Scientist: What surface of the target does the binder cover?

Colleague: A largely helical face of a DUF2267 domain-containing protein from Cyanophyceae, where aromatic and aliphatic side chains lie among polar ones. The structures and binding effects we discuss are all computed, not measured.

Scientist: The target sequence is MADPQELSAQFLTREESIKVDAALLTSQDKFVTRLALYALKSLKQIAQETGAPIENITPQQLSAWIEKDETFKQEIENDATFEDFFTRLVISSLNPLKQVSQAANLPIEDLTVEQVIAWFEKQAKLK

The starting binder, 65 residues long, is NDSEKLTKKELKKALRLIFEVAESLAKLNGYSEKEKQELIAEMKKYPASMYKLQKILMGPDFDKH

Structure prediction before any mutation:
Amino acid sequence: MADPQELSAQFLTREESIKVDAALLTSQDKFVTRLALYALKSLKQIAQETGAPIENITPQQLSAWIEKDETFKQEIENDATFEDFFTRLVISSLNPLKQVSQAANLPIEDLTVEQVIAWFEKQAKLK
Amino acid sequence: NDSEKLTKKELKKALRLIFEVAESLAKLNGYSEKEKQELIAEMKKYPASMYKLQKILMGPDFDKH
């Protein structure tokens, strides 16, 4: 039932994607930025559903949440290998999110798409 | 390996993306060269998964290459 536009909107909205595409980043850095934004969105949803503060959400809780995603199961999980691969990449973006939070002096739940993108742009220029 | 569903062009694109994404992730996570090579080796097992993920995350414009 999920079409490609619906599945893409679950990861990032069209507005969010446009902002990432406009960033001064290589394609691979835009890819990783999108992973980080998906992780941020997922953490906020888990926090809303569980009542737990985002800083208390474990990588294991994030992994379990991804596995329960109905859209993910219908379009992505036809291959259990893909699910494992995707989950591990999303988890690998958690440390960057903590760094964005520290740099902005804001809790993760208060980060905006623009702040995450700006941080990634800054990291790309430093190296 | 899950590369069996890709054309040769798609496989090359997926492998290039794997190396580039692993480089980006390693830099952002502060991985050692050994840890980066381990990440690359692991990701290279899943080129079809990387190709599928690229289409999902980057949208249709990225796939025009």
């Amino acid at each position: 039932m999920a079409d490609p536009q619906e599945l893409s909107a679950q990861f990032l909205t069209r507005e969010e994607s446009i902002k990432v595409d406009a960033a001064l980043l290589t394609s691979q850095d835009k890819f990783v930025t999108r992973l980080a934004l998906y992780a941020l969105k997922s953490l906020k949803q888990i926090a809303q559903e569980t009542g737990a503060p985002i800083e208390n959400i474990t990588p294991q809780q994030l992994s379990a949440w991804i596995e329960k995603d109905e859209t993910f199961k219908q379009e992505i999980e036809n291959d259990a290998t893909f699910e494992d691969f995707f989950t591990r990449l999303v988890i690998s973006s958690l440390n960057p999110l903590k760094q964005v939070s520290q740099a902005a002096n804001l809790p993760i739940e208060d980060l905006t798409v623009e702040q995450v993108i700006a941080w990634f742009e800054k990291q790309a220029k430093l190296k | 390996n899950d590369s069996e569903k890709l054309t040769k062009k798609e496989l090359k694109k997926a492998l290039r993306l794997i190396f580039e994404v692993a480089e980006s992730l390693a830099k952002l996570n502060g991985y050692s060269e050994k840890e980066k090579q381990e990440l690359i080796a692991e990701m290279k097992k899943y080129p079809a998964s990387m190709y599928k993920l690229q289409k999902i995350l980057m949208g249709p414009d990225f796939d025009k290459h």

Is predicted binding better after M50E, or not?

Colleague: Better, yes. The binder's Met50, in helix 3, lies against target Phe31 and Phe85, whereas glutamate only grazes Phe82, Phe85 and Leu89. Other contacts are lost too, so the gain has no evident explanation. This becomes the incumbent, our best design so far.

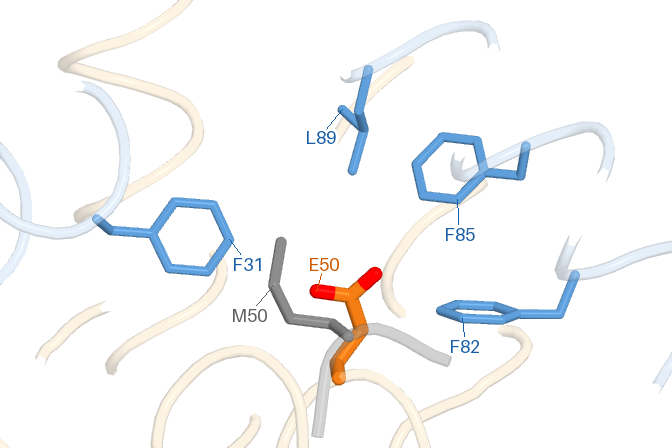
M50E near target Phe31, Phe82, Phe85 and Leu89, with the old side chain gray, the new one orange and target residues blue. Only one of the repeated predictions is pictured each time, with dashes for its possible hydrogen bonds; some don't hold up in repeat predictions, and the text doesn't count them.

Scientist: Tell me what E23D does to predicted affinity.

Colleague: It leaves it about unchanged. Neither acid makes steady target contact from helix 1, so shortening it probably matters little. The incumbent stays.

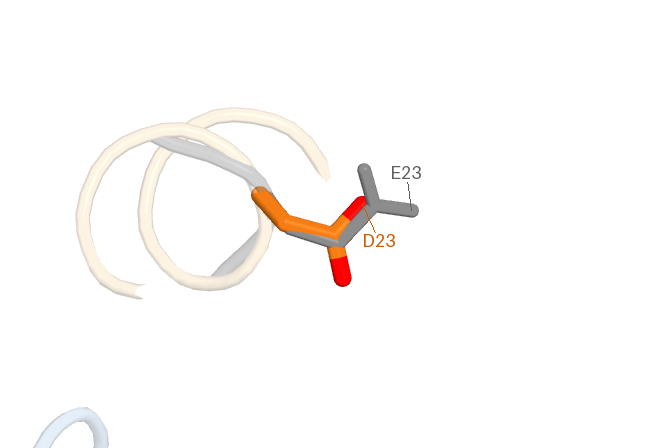
E23D, with no target residue close enough to draw.

Scientist: True or false: relative to the incumbent, L53D+G59Y would favor binding.

Colleague: False; it is predicted to disfavor it strongly, and no reliable pose emerges. Binder Leu53 sits among target Phe31, Ile76, Phe82 and Phe86, where burying a charge is probably costly. Tyrosine replacing the flexible loop glycine, near target Asp21 and Arg34, may also contribute.

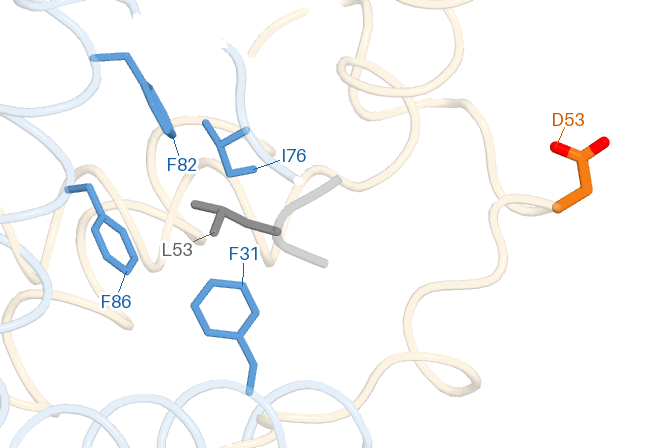
L53D laid onto the earlier pose, with target Phe31, Ile76, Phe82 and Phe86.

Scientist: True or false: the L39A candidate would outperform the incumbent.

Colleague: False, it is predicted to fall far short, with no trustworthy pose. Leu39 in binder helix 2 rests on target Phe85. Alanine probably leaves a gap there or weakens the binder's own core.

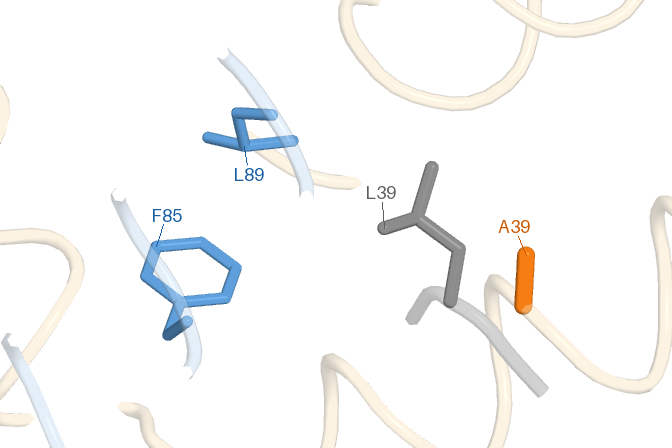
L39A near target Phe85 and Leu89.

Scientist: Is predicted binding better after L28D+D61M?

Colleague: No, it's much worse. Binder Leu28 touches target Val32, Trp119 and Phe120, while aspartate keeps only Phe120. In helix 4, methionine gives up Asp61's salt bridge to target Lys30. Either a charge beside aromatics or the lost ion pair could be responsible.

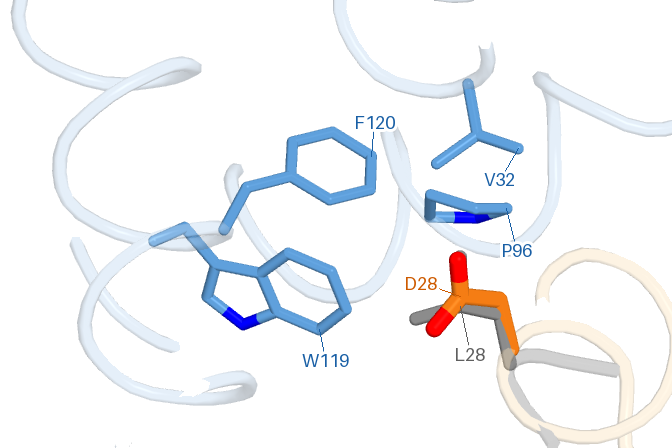
L28D near target Val32, Pro96, Trp119 and Phe120.

Scientist: What does M43R+S49M do to predicted affinity?

Colleague: It lowers it sharply, leaving the pose uncertain. Binder Met43 and Ser49 meet target Phe85 and Phe82, respectively. Arginine brings charge to that greasy patch and methionine may crowd it, but their effects can't be separated.

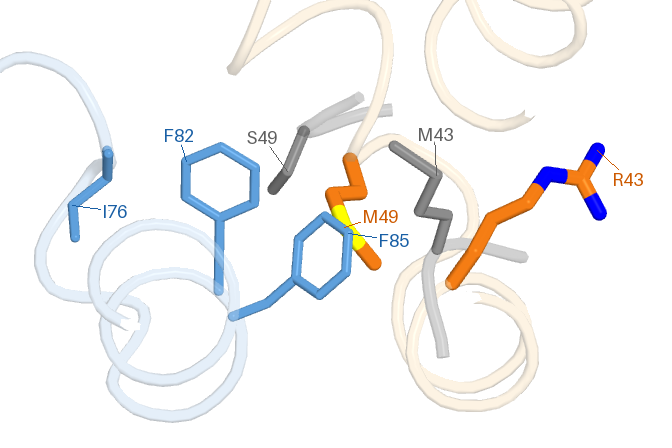
M43R+S49M near target Ile76, Phe82 and Phe85.

Scientist: True or false: S24L+D61Y would favor binding over the incumbent.

Colleague: False; the prediction is far worse, without a dependable pose. Binder Ser24 hydrogen-bonds to target Asp29, and binder Asp61 pairs with target Lys30. Leucine can't make that hydrogen bond, nor tyrosine that salt bridge, which may explain it.

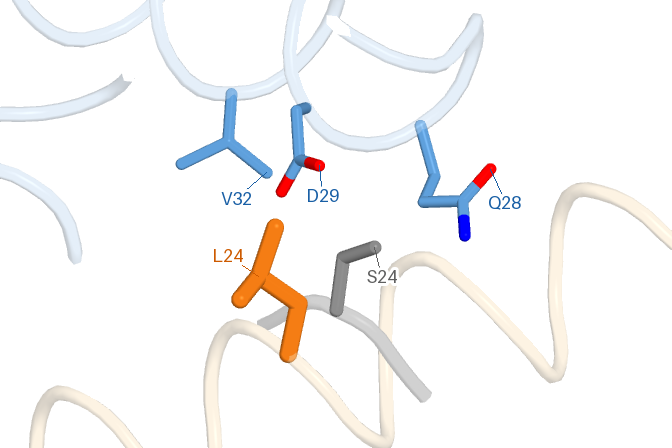
S24L near target Gln28, Asp29 and Val32.

Scientist: Would the E20F candidate outperform the incumbent?

Colleague: No, it is expected to underperform badly, and its placement is unreliable. Glu20 in binder helix 1 lies against target Gln28. A bulky ring probably fits that polar spot poorly.

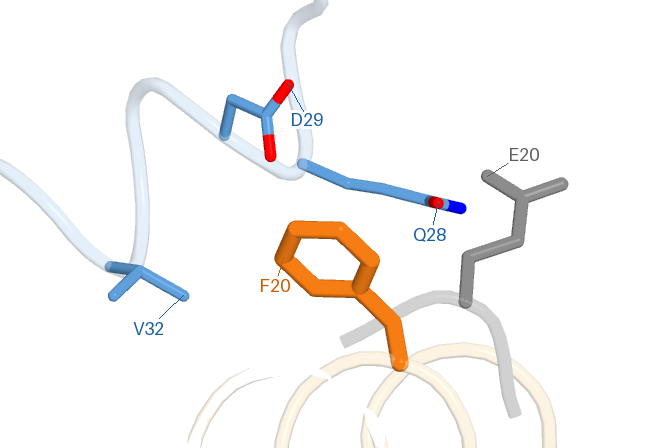
E20F near target Gln28, Asp29 and Val32.

Scientist: Is predicted binding better after Q54M+L57F, or not?

Colleague: Better, yes. In helix 3, Met54 settles against target Phe31, which glutamine only brushed. Phe57 keeps leucine's contacts with target Phe11, Phe31, Arg34 and Leu35, including a backbone hydrogen bond to Arg34, and adds Phe86. Both plausibly fill this hydrophobic pocket better, and they join M50E in the incumbent.

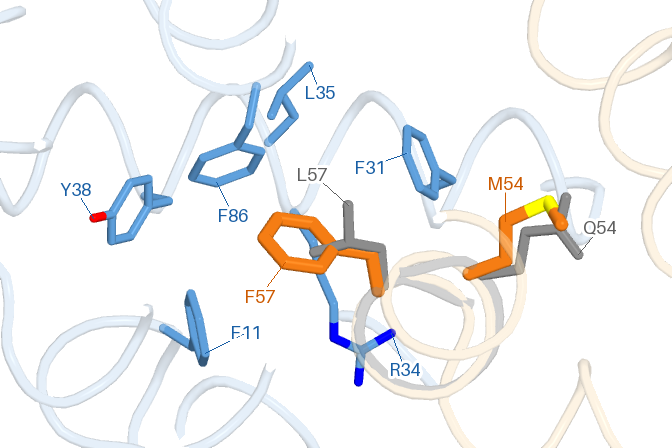
Q54M+L57F near target Phe11, Phe31, Arg34, Leu35 and Phe86.

Scientist: Tell me what P60Q does to predicted affinity.

Colleague: Essentially nothing. Both residues touch target Asp21 from helix 4. Glutamine adds a backbone hydrogen bond there, apparently to little benefit, so proline stays.

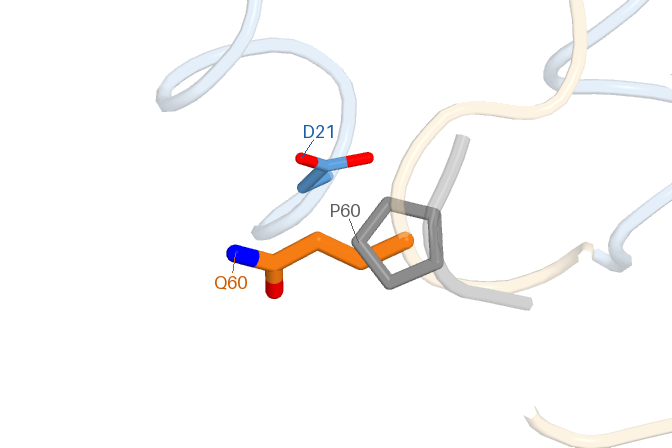
P60Q beside target Asp21.

Scientist: True or false: relative to the incumbent, K27V+F57S would favor binding.

Colleague: False; it is predicted to disfavor it heavily. Binder Val27 still touches target Lys127, as lysine did, but Ser57 keeps only Phe31 from its pocket and loses the bond to Arg34. The emptied pocket is the likelier cause.

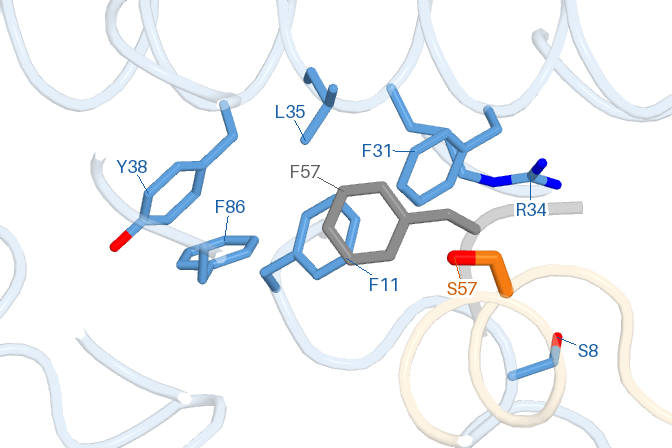
F57S near target Phe11, Phe31, Arg34, Leu35 and Phe86.

Scientist: True or false: K27Y+F57L would outperform the incumbent.

Colleague: False, it is predicted to underperform. Binder Tyr27 adds contact with target Gln123, while Leu57 retains the backbone bond but no longer packs against target Arg34 or Leu35. That suggests the ring fills the pocket better, although tyrosine's effect isn't isolated.

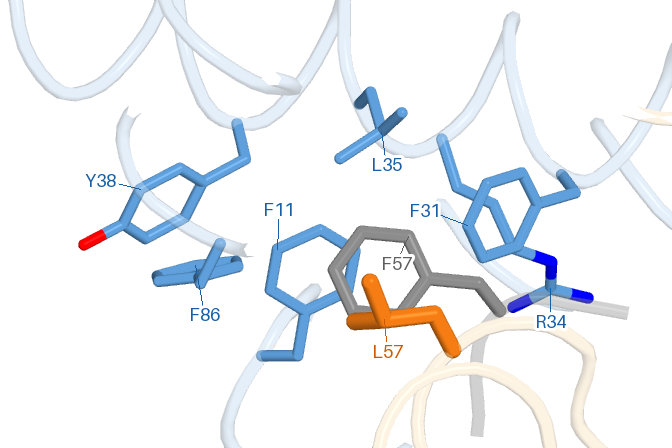
F57L near target Phe11, Phe31, Arg34, Leu35 and Phe86.

Scientist: Is predicted binding better after M43V+L53Y?

Colleague: No, far worse. Binder Val43 still meets target Phe85. Tyr53 leaves target Phe31 and Phe86, hydrogen-bonding to Glu77 and the backbone of Ile76, and the pose shifts. The new bonds may not repay the lost hydrophobic packing.

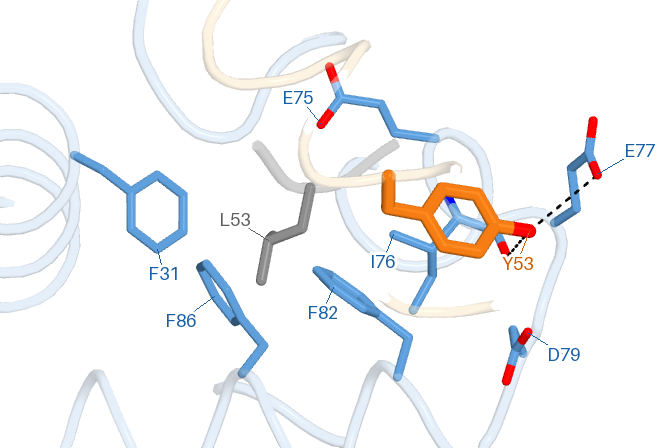
L53Y near target Phe31, Ile76, Glu77, Phe82 and Phe86.

Scientist: What does F57V+G59N do to predicted affinity?

Colleague: It lowers it greatly. Binder Val57 loses target Leu35 and Phe86, and Asn59 merely skims target Gln10 and Ser17. An underfilled pocket again seems plausible, though replacing glycine could also strain the loop.

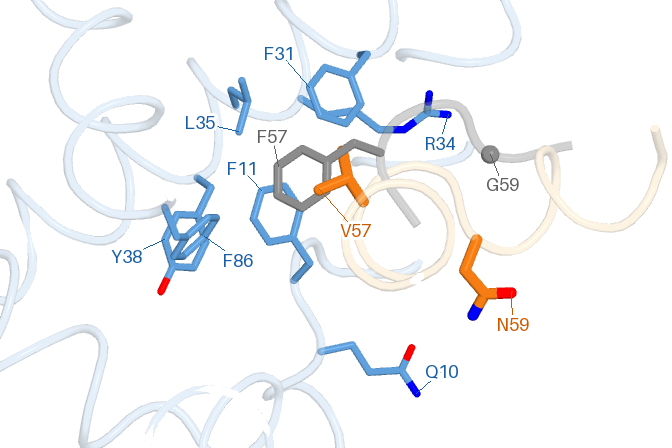
F57V+G59N near target Gln10, Phe11, Leu35 and Phe86.

Scientist: True or false: relative to the incumbent, L25F+L28S would favor binding.

Colleague: True, as predicted. In helix 1, Phe25 extends leucine's contact with target Val32 to Leu35, Leu89 and Ser92. Ser28 largely lets go of target Val32, Trp119 and Phe120, while binder Asn29 gains a hydrogen bond to target Ser92. Perhaps the small residue makes room for the large one. Both enter the incumbent.

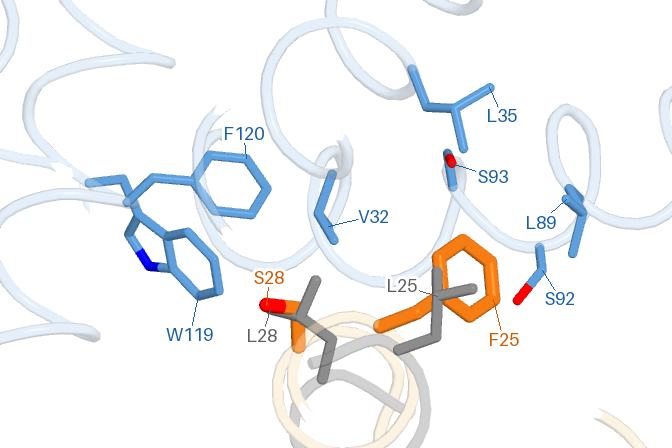
L25F+L28S near target Val32, Leu35, Leu89, Ser92, Trp119 and Phe120.

Scientist: Would the M43L+H65Y candidate outperform the incumbent?

Colleague: No, it is expected to do worse. Binder Leu43 keeps the contact with target Phe85, but tyrosine at the binder's tail loses histidine's hydrogen bond to target Ser27. That loss or leucine's different shape could account for it.

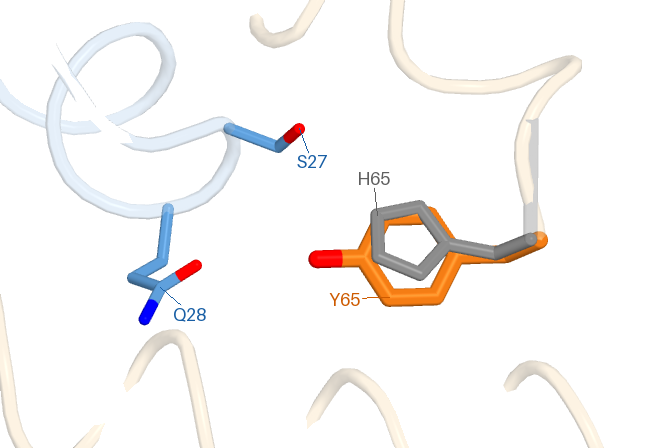
H65Y near target Ser27 and Gln28.

Scientist: Is predicted binding better after M58Y+P60R, or not?

Colleague: It's much worse. Ending helix 3, Tyr58 keeps target Ser27 and Phe31 and reaches Gln28, but loses methionine's backbone hydrogen bond to Arg34. Binder Arg60 loses proline's contact with target Asp21. The larger side chains may unseat this turn.

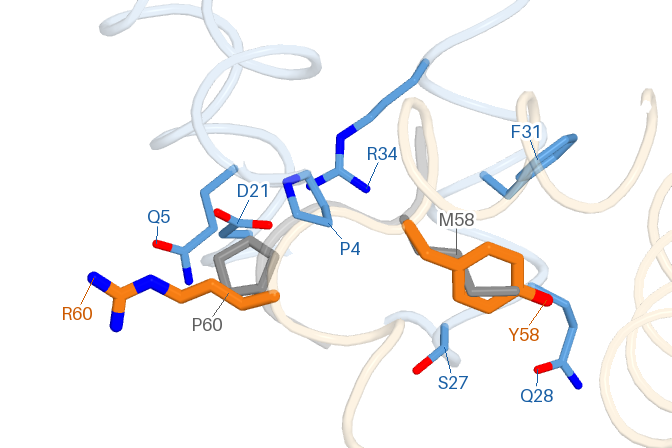
M58Y+P60R near target Gln5, Asp21, Ser27, Phe31 and Arg34.

Scientist: Tell me what N29L+K52R does to predicted affinity.

Colleague: It lowers it substantially. Binder Leu29 still touches target Ser92 and Pro96 but can't make asparagine's hydrogen bond, and binder Phe25 loses Ser92 too. Arg52 gains a salt bridge to target Glu75, which lysine hardly reached, yet that apparently doesn't compensate.

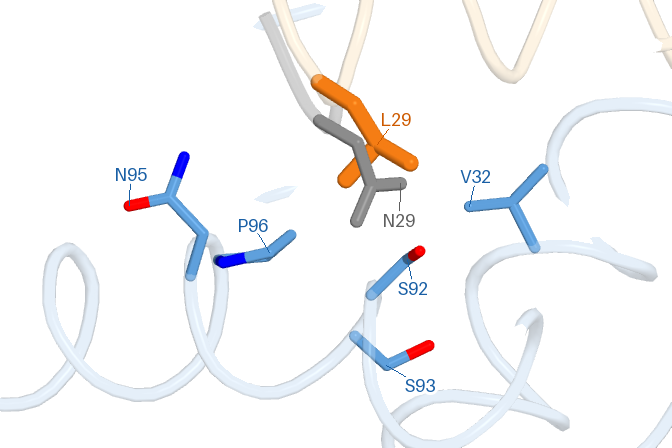
N29L near target Val32, Ser92 and Pro96.

Scientist: True or false: relative to the incumbent, E20T would favor binding.

Colleague: False; predicted binding is about the same. Threonine rests against target Gln28 as glutamate does, suggesting that the charge is dispensable even though phenylalanine fits poorly. Glutamate stays.

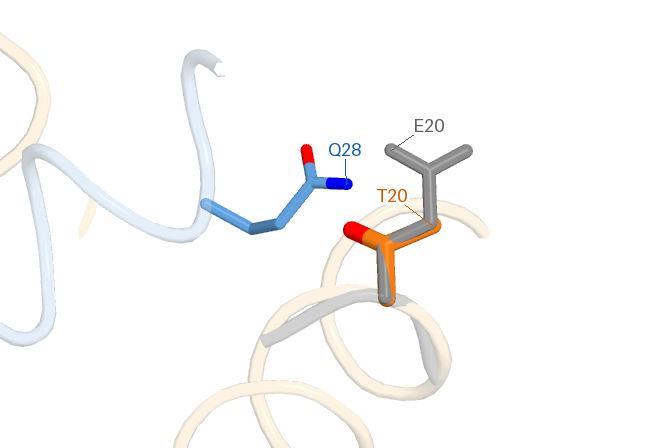
E20T beside target Gln28.

Scientist: Which design comes out best overall?

Colleague: The one carrying L25F+L28S+M50E+Q54M+L57F. It is predicted to bind far better than the starting design, with a confidently modelled interface.

Its sequence is NDSEKLTKKELKKALRLIFEVAESFAKSNGYSEKEKQELIAEMKKYPASEYKLMKIFMGPDFDKH

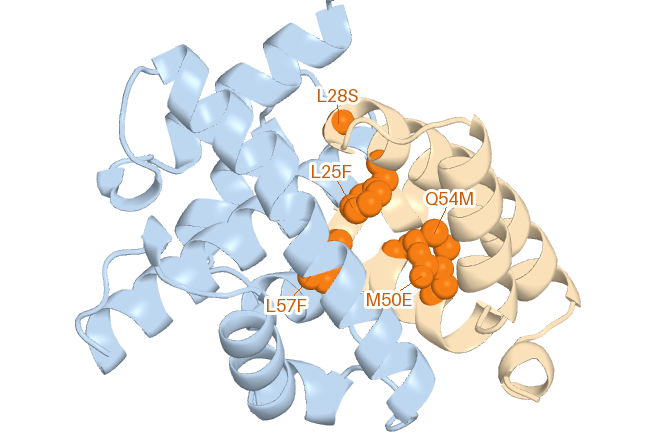
The final complex, with the target pale blue, the binder pale orange and side chains that differ from the start as orange spheres.

Scientist: So what does this target want from a binder?

Colleague: The predictions favor well-fitted hydrophobic side chains over the target's phenylalanines: binder Phe57 in the pocket of Phe11, Phe31 and Phe86, Leu53 and Met54 beside it, and Leu39 and Met43 on Phe85. They also favor Phe25, reaching target Leu35 and Leu89, together with a small Ser28.

Around that core, they favor keeping the polar links from binder Ser24, Asn29, Asp61 and His65 to target Asp29, Ser92, Lys30 and Ser27, respectively, and the backbone bonds from binder positions 57 and 58 to target Arg34. Binder position 50 does better with glutamate than methionine, for unclear reasons.

They disfavor shrinking binder residue 39 or 57, an aromatic ring at 20, charge at 28, 43 or 53, and tyrosine at 53 or 58. Apart from positions 20, 39 and 50, these preferences rest on paired mutations, so the individual assignments remain inferences.